Student: How does the starting design sit on its target, the flagellar protein FliT from Acidihalobacter?

Target: MQTRASRVDLLATLIRNARALLAEAARVSDWESLLAREEKLRHELSAVLADPIQSEEVAAVRIALQELLALNQQTVAIIENRMNEASSALQHVSLVQRAAQAYGHTANCSP

Starting nanobody: DVQLVESGGGLVQPGGSLRLSCAASESISGIPLLAWYRQGPGEQRELVAVISSGGITDYADSVKGRFTISRDNAKNMVYLLMSNLRPEDTAVYYCNRPENGPWGQGTQVTVSS

A model of the two together, with the target as the first chain:
Amino acid sequence: MQTRASRVDLLATLIRNARALLAEAARVSDWESLLAREEKLRHELSAVLADPIQSEEVAAVRIALQELLALNQQTVAIIENRMNEASSALQHVSLVQRAAQAYGHTANCSP
Amino acid sequence: DVQLVESGGGLVQPGGSLRLSCAASESISGIPLLAWYRQGPGEQRELVAVISSGGITDYADSVKGRFTISRDNAKNMVYLLMSNLRPEDTAVYYCNRPENGPWGQGTQVTVSS
């Protein structure tokens, strides 16, 4: 009866990491590090979602993805504001586009 | 390891209400997903409601509009407010992290006409 790592456990870990990143984004100015970590989270999420979603996990996966999307939107908004304060770099649009693509794919896991 | 203990079950008439409580032994503020499940006689355990650390909720179709899940991180509590109860809601109710064992003893809810 030993618990083993499941997709929902992996998603919970990603939520924890996304919350930590959001907290750090509010406190630090190292934009390259923040952007790199946001991209790493996106890749890890894609890997967790590579296999088909099973019916018994759909509700938990959907809620986890909604939480991850909400955290990502807040983090990106903070990063964009910090970059605008330091310089007017339009590269912020590319970051928002990549995040939207990753989370947009997962929003279709509703049967 | 967080221990989750259910309470608040009982015998109610159809149309009645109950609030189930789930007490955690440690802080739940860092737990991303918490849920209520139920298991009726001879049935498989099923997800009833789930809540994220950000307060996002979802419900089984059979209970939407009648049940409300909530969490109070300051008190380390998870709640399930059940309204307009029906005989088919009779079950042992469990609080846990989704797809995580082991399960507690649960709390019995019996809706009897």
């Amino acid at each position: 009866m030993q618990t083993r790592a499941s997709r929902v456990d992996l998603l919970a870990t990603l939520i924890r990491n996304a919350r930590a990143l959001l907290a750090e984004a509010a406190r630090v100015s190292d934009w390259e590090s923040l952007l790199a970590r946001e991209e790493k989270l996106r890749h890890e999420l894609s890997a967790v979602l590579a296999d088909p979603i099973q019916s018994e996990e759909v509700a938990a996966v959907r809620i986890a993805l909604q939480e991850l999307l909400a955290l990502n939107q807040q983090t990106v908004a903070i990063i964009e504001n910090r970059m605008n304060e330091a310089s007017s770099a339009l590269q912020h649009v590319s970051l928002v586009q990549r995040a939207a693509q990753a989370y947009g794919h997962t929003a279709n896991c509703s049967p | 390891d967080v221990q989750l203990v259910e309470s608040g079950g009982g015998l109610v008439q159809p149309g009645g209400s109950l609030r189930l409580s789930c007490a955690a032994s440690e802080s739940i503020s860092g737990i991303p997903l918490l849920a209520w499940y139920r298991q009726g006689p001879g049935e498989q355990r099923e997800l009833v409601a789930v809540i994220s650390s950000g307060g996002i909720t979802d419900y089984a179709d059979s209970v939407k509009g009648r049940f409300t899940i909530s969490r109070d991180n300051a008190k380390n509590m998870v709640y399930l407010l059940m309204s307009n109860l029906r005989p088919e809601d009779t079950a042992v109710y469990y609080c846990n992290r989704p797809e995580n064992g082991p399960w507690g003893q649960g709390t019995q809810v019996t809706v009897s006409s």

Tutor: It lies across two helical stretches. Numbering each chain sequentially, without an antibody scheme, CDR1 touches the target's A12, I15, R16 and A64, CDR2 its R19, R62, I63, Q66 and E67, and CDR3 its V8. All structures and binding changes here are model predictions rather than observations.

Student: Take the mutant S52T+I56R, in CDR2. S52 hydrogen-bonds to the target's E67, and I56 rests on its I63, Q66 and E67. What happens?

Tutor: The pair is predicted to be harmless but no gain, so the starting design remains the current lead. R56 forms a salt bridge with E67, perhaps offsetting the hydrogen bonds that binder positions 52 and 53 lose.

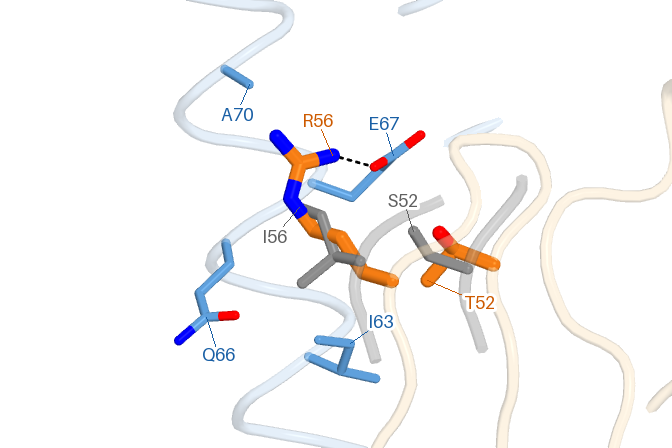
S52T+I56R by target I63, Q66 and E67, with old side chains gray, new ones orange and target residues blue. Only one of the repeated predictions is pictured each time, with dashes for its possible hydrogen bonds; only those that persist from model to model count as bonds in the text.

Student: And S53N? That CDR2 serine hydrogen-bonds to the target's R19 and E67.

Tutor: It is predicted to bind worse, with no reliable placement on the target. Asparagine can also hydrogen-bond, but its shape may suit this spot less well.

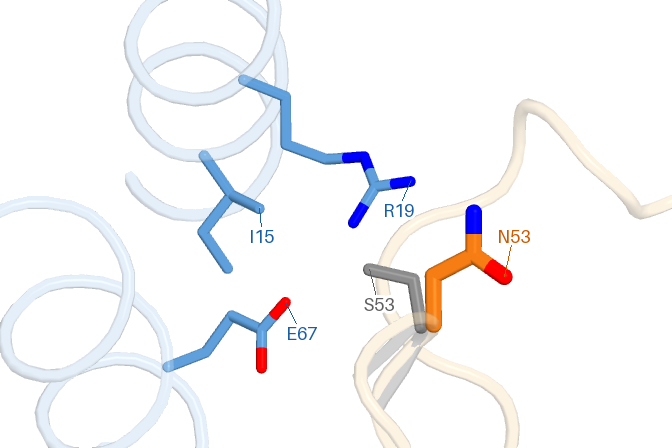
S53N with target I15, R19 and E67.

Student: D58 in CDR2 forms a salt bridge with the target's R62 and touches I63. What does D58Q do?

Tutor: The substitution is predicted to be harmful, and the binding arrangement becomes uncertain. Trading the charge for a longer, neutral polar group probably leaves R62 without a good partner.

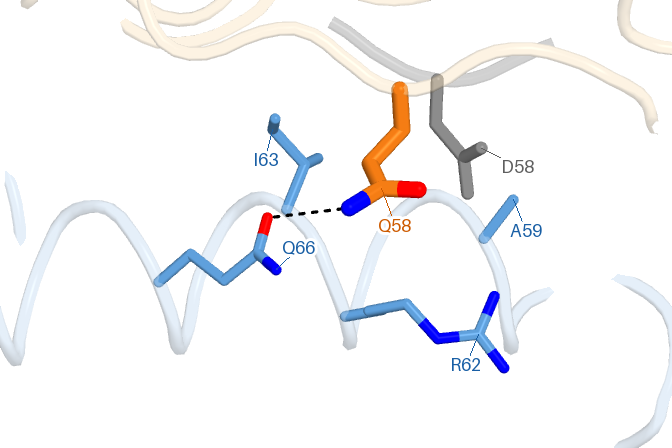
D58Q with target A59, R62, I63 and Q66.

Student: What about G30D in CDR1, where glycine only grazes the target's R16?

Tutor: This is predicted to be helpful and becomes the current lead. D30 makes a salt bridge with the target's R19 and a backbone hydrogen bond to R16. The binder's S29 backbone also bonds to R19, while S53 stops doing so. An acid plausibly suits this arginine-rich patch.

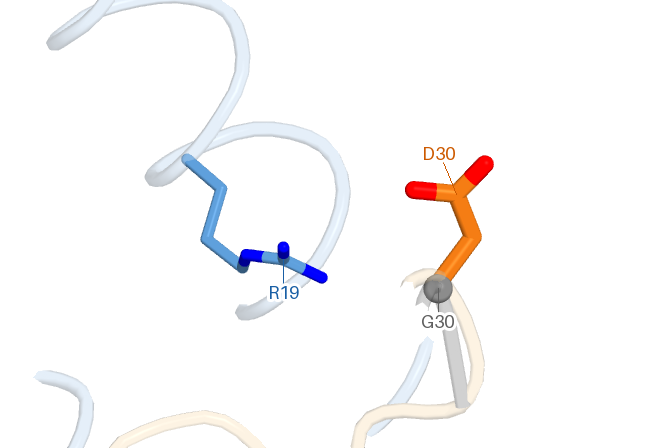
G30D with target R19.

Student: How does L33Q+D58W fare? L33 in CDR1 sits against the target's I15, I63 and A64, and D58 pairs with R62.

Tutor: It is predicted to bind far worse, and no dependable complex emerges. A polar group among hydrophobic residues or a bulky ring replacing the acid could each be responsible.

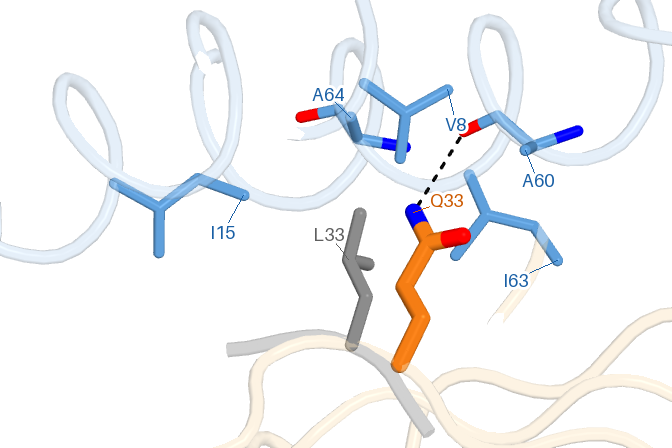
L33Q with target V8, I15, A60, I63 and A64.

Student: In CDR3, P98 leans on the target's V8 and A60. What about P98H?

Tutor: Binding is predicted to be worse. H98 hydrogen-bonds to the target's D9, but the binder's L33 leaves A64, and its K64 approaches the like-charged R62. Those changes may outweigh the new bond.

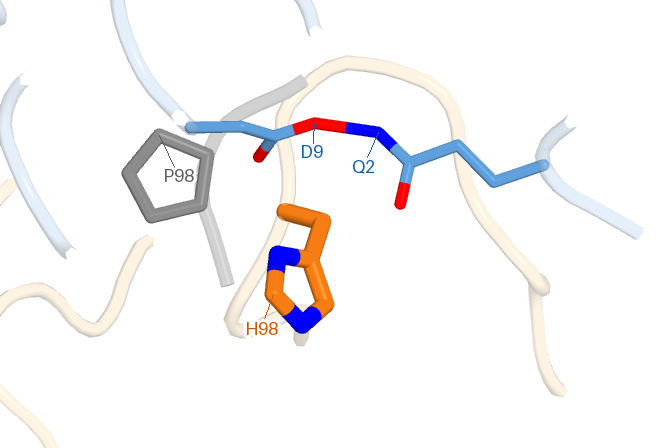
P98H with target Q2 and D9, the old binder overlaid on the new pose.

Student: Consider P32M+G54N. P32 in CDR1 nestles against the target's A12, I15 and R16, and G54 in CDR2 bonds to E67 through its backbone.

Tutor: Together they are predicted to be very harmful, leaving the nanobody's position unresolved. Proline and glycine both shape loops, so either replacement might disturb the fit.

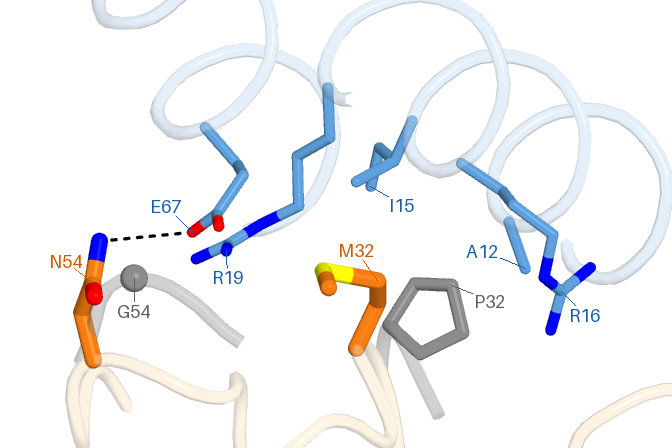
P32M+G54N with target A12, I15, R16, R19 and E67.

Student: What of S53V+I56M? S53 now touches the target's R19 and bonds to E67, while I56 covers I63, Q66 and E67.

Tutor: This mutant is predicted to bind better and takes over as the current lead. V53 rests against R19 and E67, and M56 keeps isoleucine's partners. The binder's L47, V50 and D58 gain contacts at the target's A59 and A60, though the backbone bonds from S29 and D30 disappear. Broader nonpolar packing may explain the gain, but neither substitution can be credited alone.

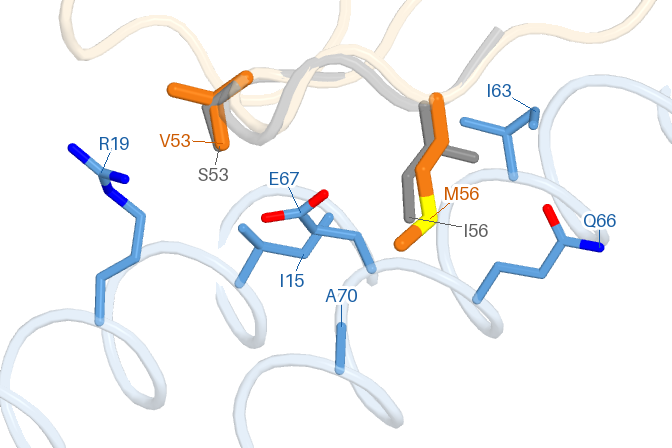
S53V+I56M with target I15, R19, I63, Q66, E67 and A70.

Student: And S52L, at the serine that hydrogen-bonds to the target's E67?

Tutor: It is predicted to bind far worse, with no convincing docking. Threonine was tolerated alongside I56R, so leucine may simply be too large here, besides lacking a hydroxyl.

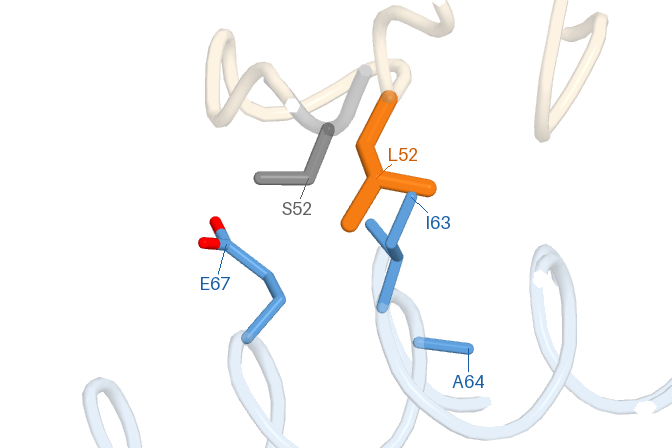
S52L with target I63, A64 and E67.

Student: I51Y+V53Q is also in CDR2. I51 has no lasting target contact, and V53 lies against the target's R19 and E67.

Tutor: The pair is predicted to be harmful. Y51 stays off the target. Q53 hydrogen-bonds to R19 but leaves E67, and the binder's D30 loses its salt bridge to R19. Glutamine may compete for that arginine, although tyrosine could also disturb the loop.

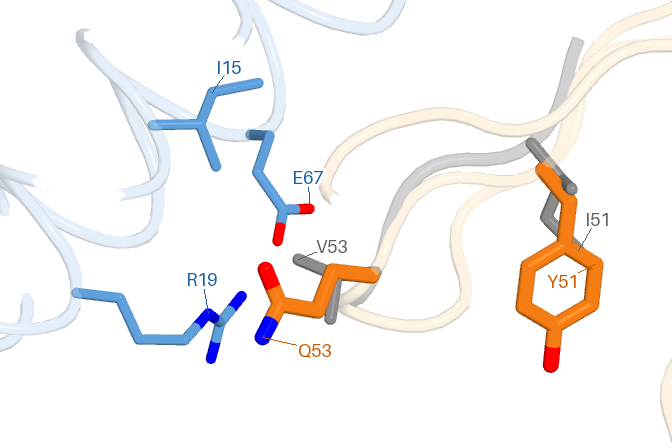
I51Y+V53Q with target I15, R19 and E67.

Student: What about G54R+N100T? G54 has its backbone bond to the target's E67, while N100 in CDR3 makes no consistent contact.

Tutor: Much worse binding is predicted. R54 touches E67 without forming a salt bridge, the backbone bond is gone, and T100 finds no partner. The loop may need glycine's freedom more than an opposite charge.

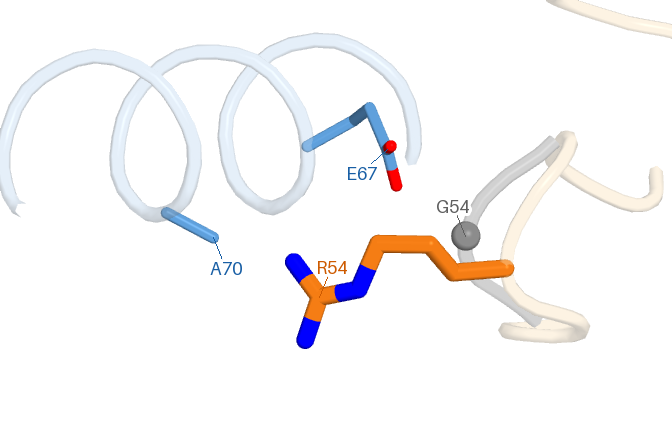
G54R with target E67 and A70.

Student: And D58L+N100H? D58 contacts the target's A59, I63 and its salt-bridge partner R62, while N100 is still unengaged.

Tutor: This is predicted to be harmless, about level with the current lead, which stays. L58 still touches A59 and R62, and H100 hydrogen-bonds to the target's D9. The salt bridges from binder positions 58 and 30 are lost, so leucine's packing or the new CDR3 contacts may compensate.

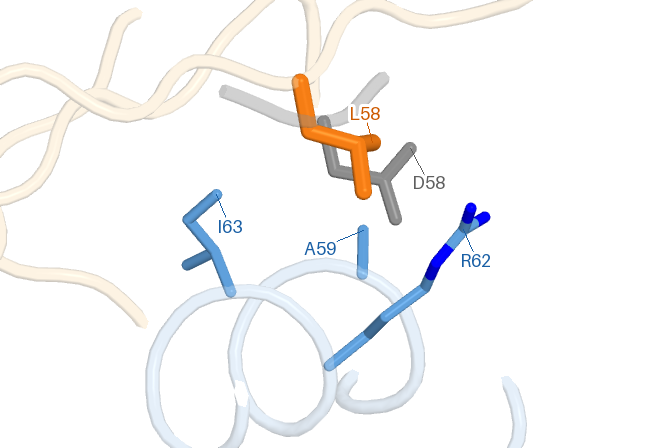
D58L with target A59, R62 and I63.

Student: How about G54A+T57I in CDR2? G54 bonds to the target's E67, and T57 just brushes I63.

Tutor: It is predicted to bind far worse. A54 loses the backbone bond, the binder's V53 comes away from E67, and I57 adds nothing. Even a methyl group may be too much at 54, though T57I could contribute.

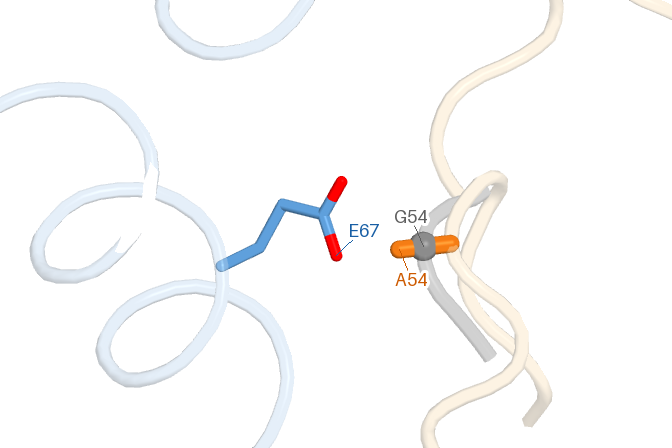
G54A with target E67.

Student: What does P98H+G101Y do in CDR3? P98 touches the target's V8, and G101 has no regular contact.

Tutor: It is predicted to bind far better and becomes the current lead. H98 contacts both V8 and D9, the binder's N100 backbone bonds to D9, and its E99 reaches A12 and sheds a like-charge encounter with D9. Y101 itself stays off the target, so it may help shape the loop. P98H alone was predicted to be harmful before S53V+I56M, so the tyrosine, the changed background or both could matter.

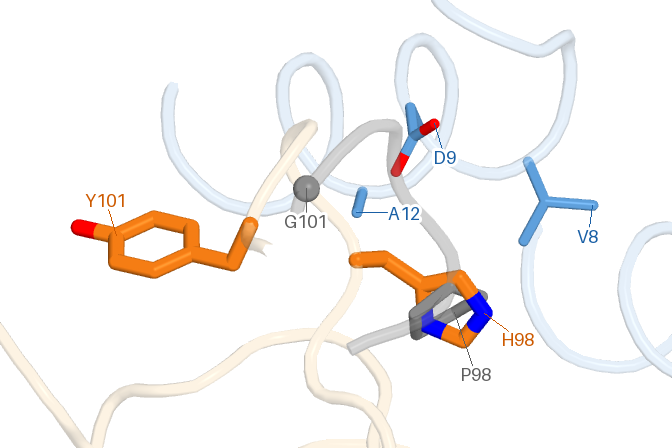
P98H+G101Y with target V8, D9 and A12, the old binder overlaid on the new pose.

Student: Take L33V+S52E. L33 now rests on the target's A12 and I15, and S52 bonds to E67.

Tutor: These are predicted to be very harmful, and no trustworthy arrangement results. A longer, acidic residue would likely crowd and repel E67, while valine may fall short of leucine's partners.

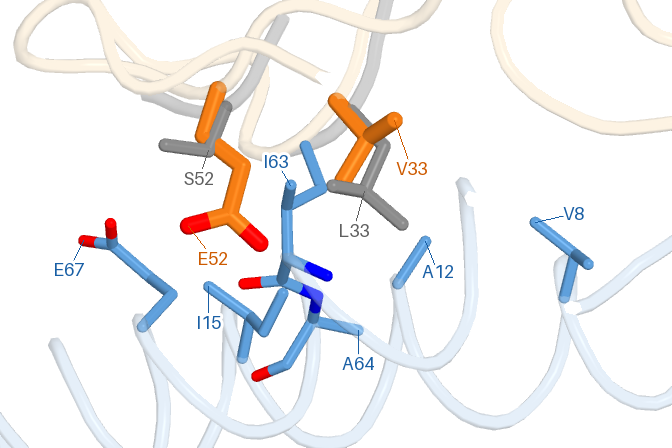
L33V+S52E with target A12, I15, I63 and E67, the mutant overlaid on the earlier design's pose.

Student: And V53Q+E99D? V53 touches the target's R19 and E67. E99 has a salt bridge to R16, touches A12 and bonds to D9 through its backbone.

Tutor: The mutant is predicted to bind far worse. Q53 again trades E67 for a hydrogen bond to R19. D99 keeps the salt bridge but loses A12, and the backbone bonds to D9 from binder positions 99 and 100 vanish. Glutamate's length may matter as well as its charge, though V53Q clouds the comparison.

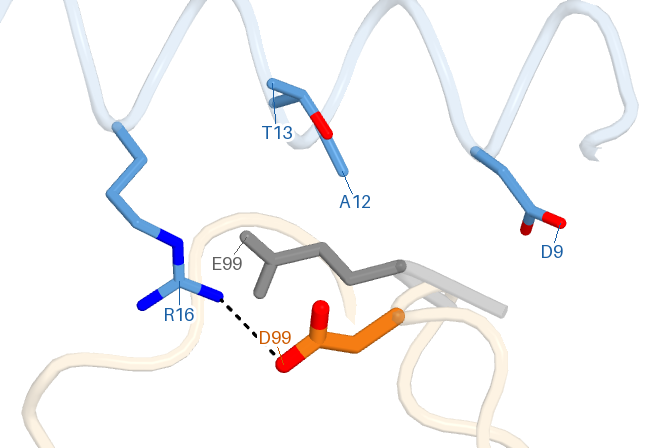
E99D with target D9, A12, T13 and R16.

Student: What about P32Y+G54Y? P32 lies against the target's A12, I15 and R16, and G54 bonds to E67.

Tutor: The prediction is far worse binding. Y32 hydrogen-bonds to E67 and Y54 touches I15, R19 and E67, but the nanobody shifts and its L33 leaves A12 and I15. The rings seem to make their contacts by displacing a better fit.

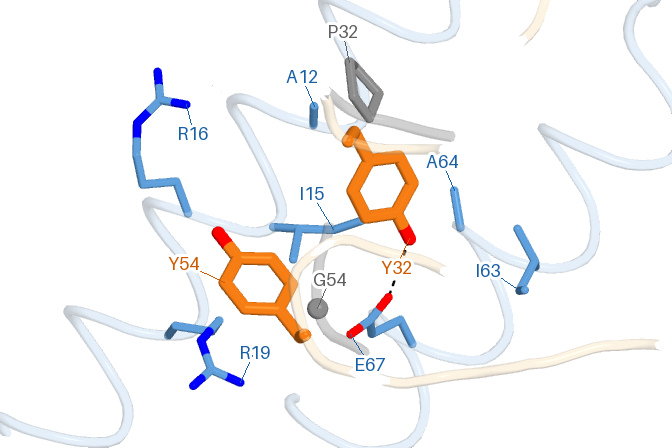
P32Y+G54Y with target A12, I15, R16, R19 and E67, the old binder overlaid on the new pose.

Student: How does L33D+E99F do? L33 covers the target's A12 and I15, and E99 engages D9, A12 and R16.

Tutor: It is predicted to be very harmful, with no clear binding mode. Putting a charge on a hydrophobic patch and removing R16's acidic partner are both plausible causes.

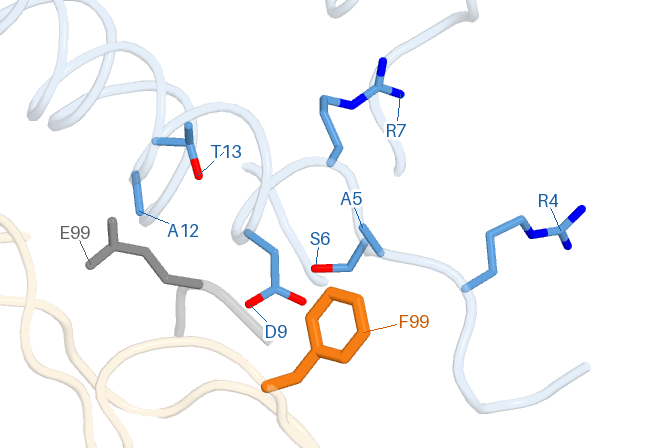
E99F with target D9, A12 and T13, the mutant overlaid on the earlier design's pose.

Student: And V50S+E99G? V50 in CDR2 sits on the target's A59 and I63, and E99 has those same contacts with D9, A12 and R16.

Tutor: This is predicted to bind far worse. S50 only skims I63, G99 hardly reaches the target's V8, and the nanobody moves. Shrinking both side chains probably removes support on both helices.

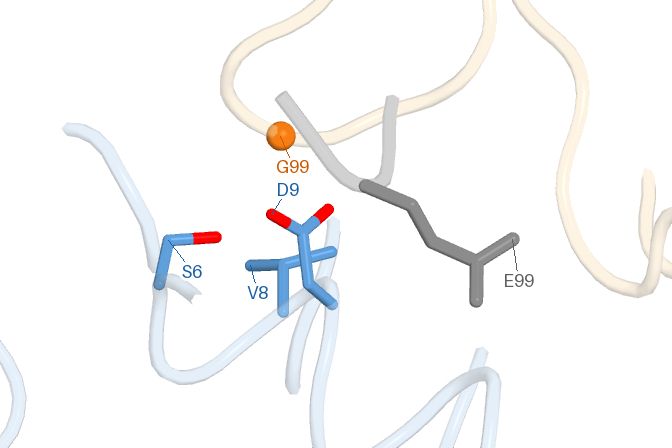
E99G with target S6, V8 and D9, the old binder overlaid on the new pose.

Student: Which design comes out best overall?

Tutor: The one carrying G30D+S53V+I56M+P98H+G101Y. It is predicted to bind far better than the start, with a confidently modelled interface.

Final nanobody: DVQLVESGGGLVQPGGSLRLSCAASESISDIPLLAWYRQGPGEQRELVAVISVGGMTDYADSVKGRFTISRDNAKNMVYLLMSNLRPEDTAVYYCNRHENYPWGQGTQVTVSS

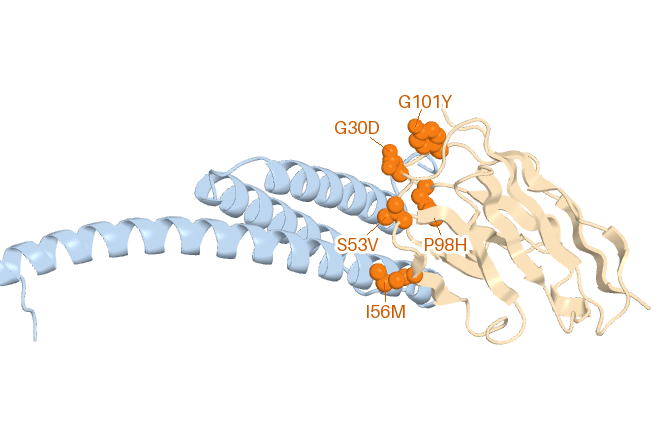
The final complex, with the target pale blue, the binder pale orange and side chains that differ from the start as orange spheres.

Student: So what does this target want from a binder?

Tutor: The predictions favor compact nonpolar contacts bordered by well-placed polar ones, though many lessons rest on paired substitutions. The binder's P32 and L33 cover the target's A12 and I15, while L47 and V50 cover A59, A60 and I63. Around the target's E67, they favor a small hydroxyl-bearing residue at 52, glycine at 54, and V53 together with M56.

Acids suit the target's arginines: E99 faces R16, and D58 faces R62, although leucine is tolerated there alongside N100H. D30 helps when introduced, but its R19 bridge is not among the final contacts. In CDR3, H98 with Y101 is favored, with the loop's backbone bonding to the target's D9.

The predictions argue against bulk at binder positions 32 and 52, any side chain at 54, polar groups at 33 and 50, amides at 53, and shortening or neutralizing E99. They favor a new hydrogen bond only when the surrounding fit survives.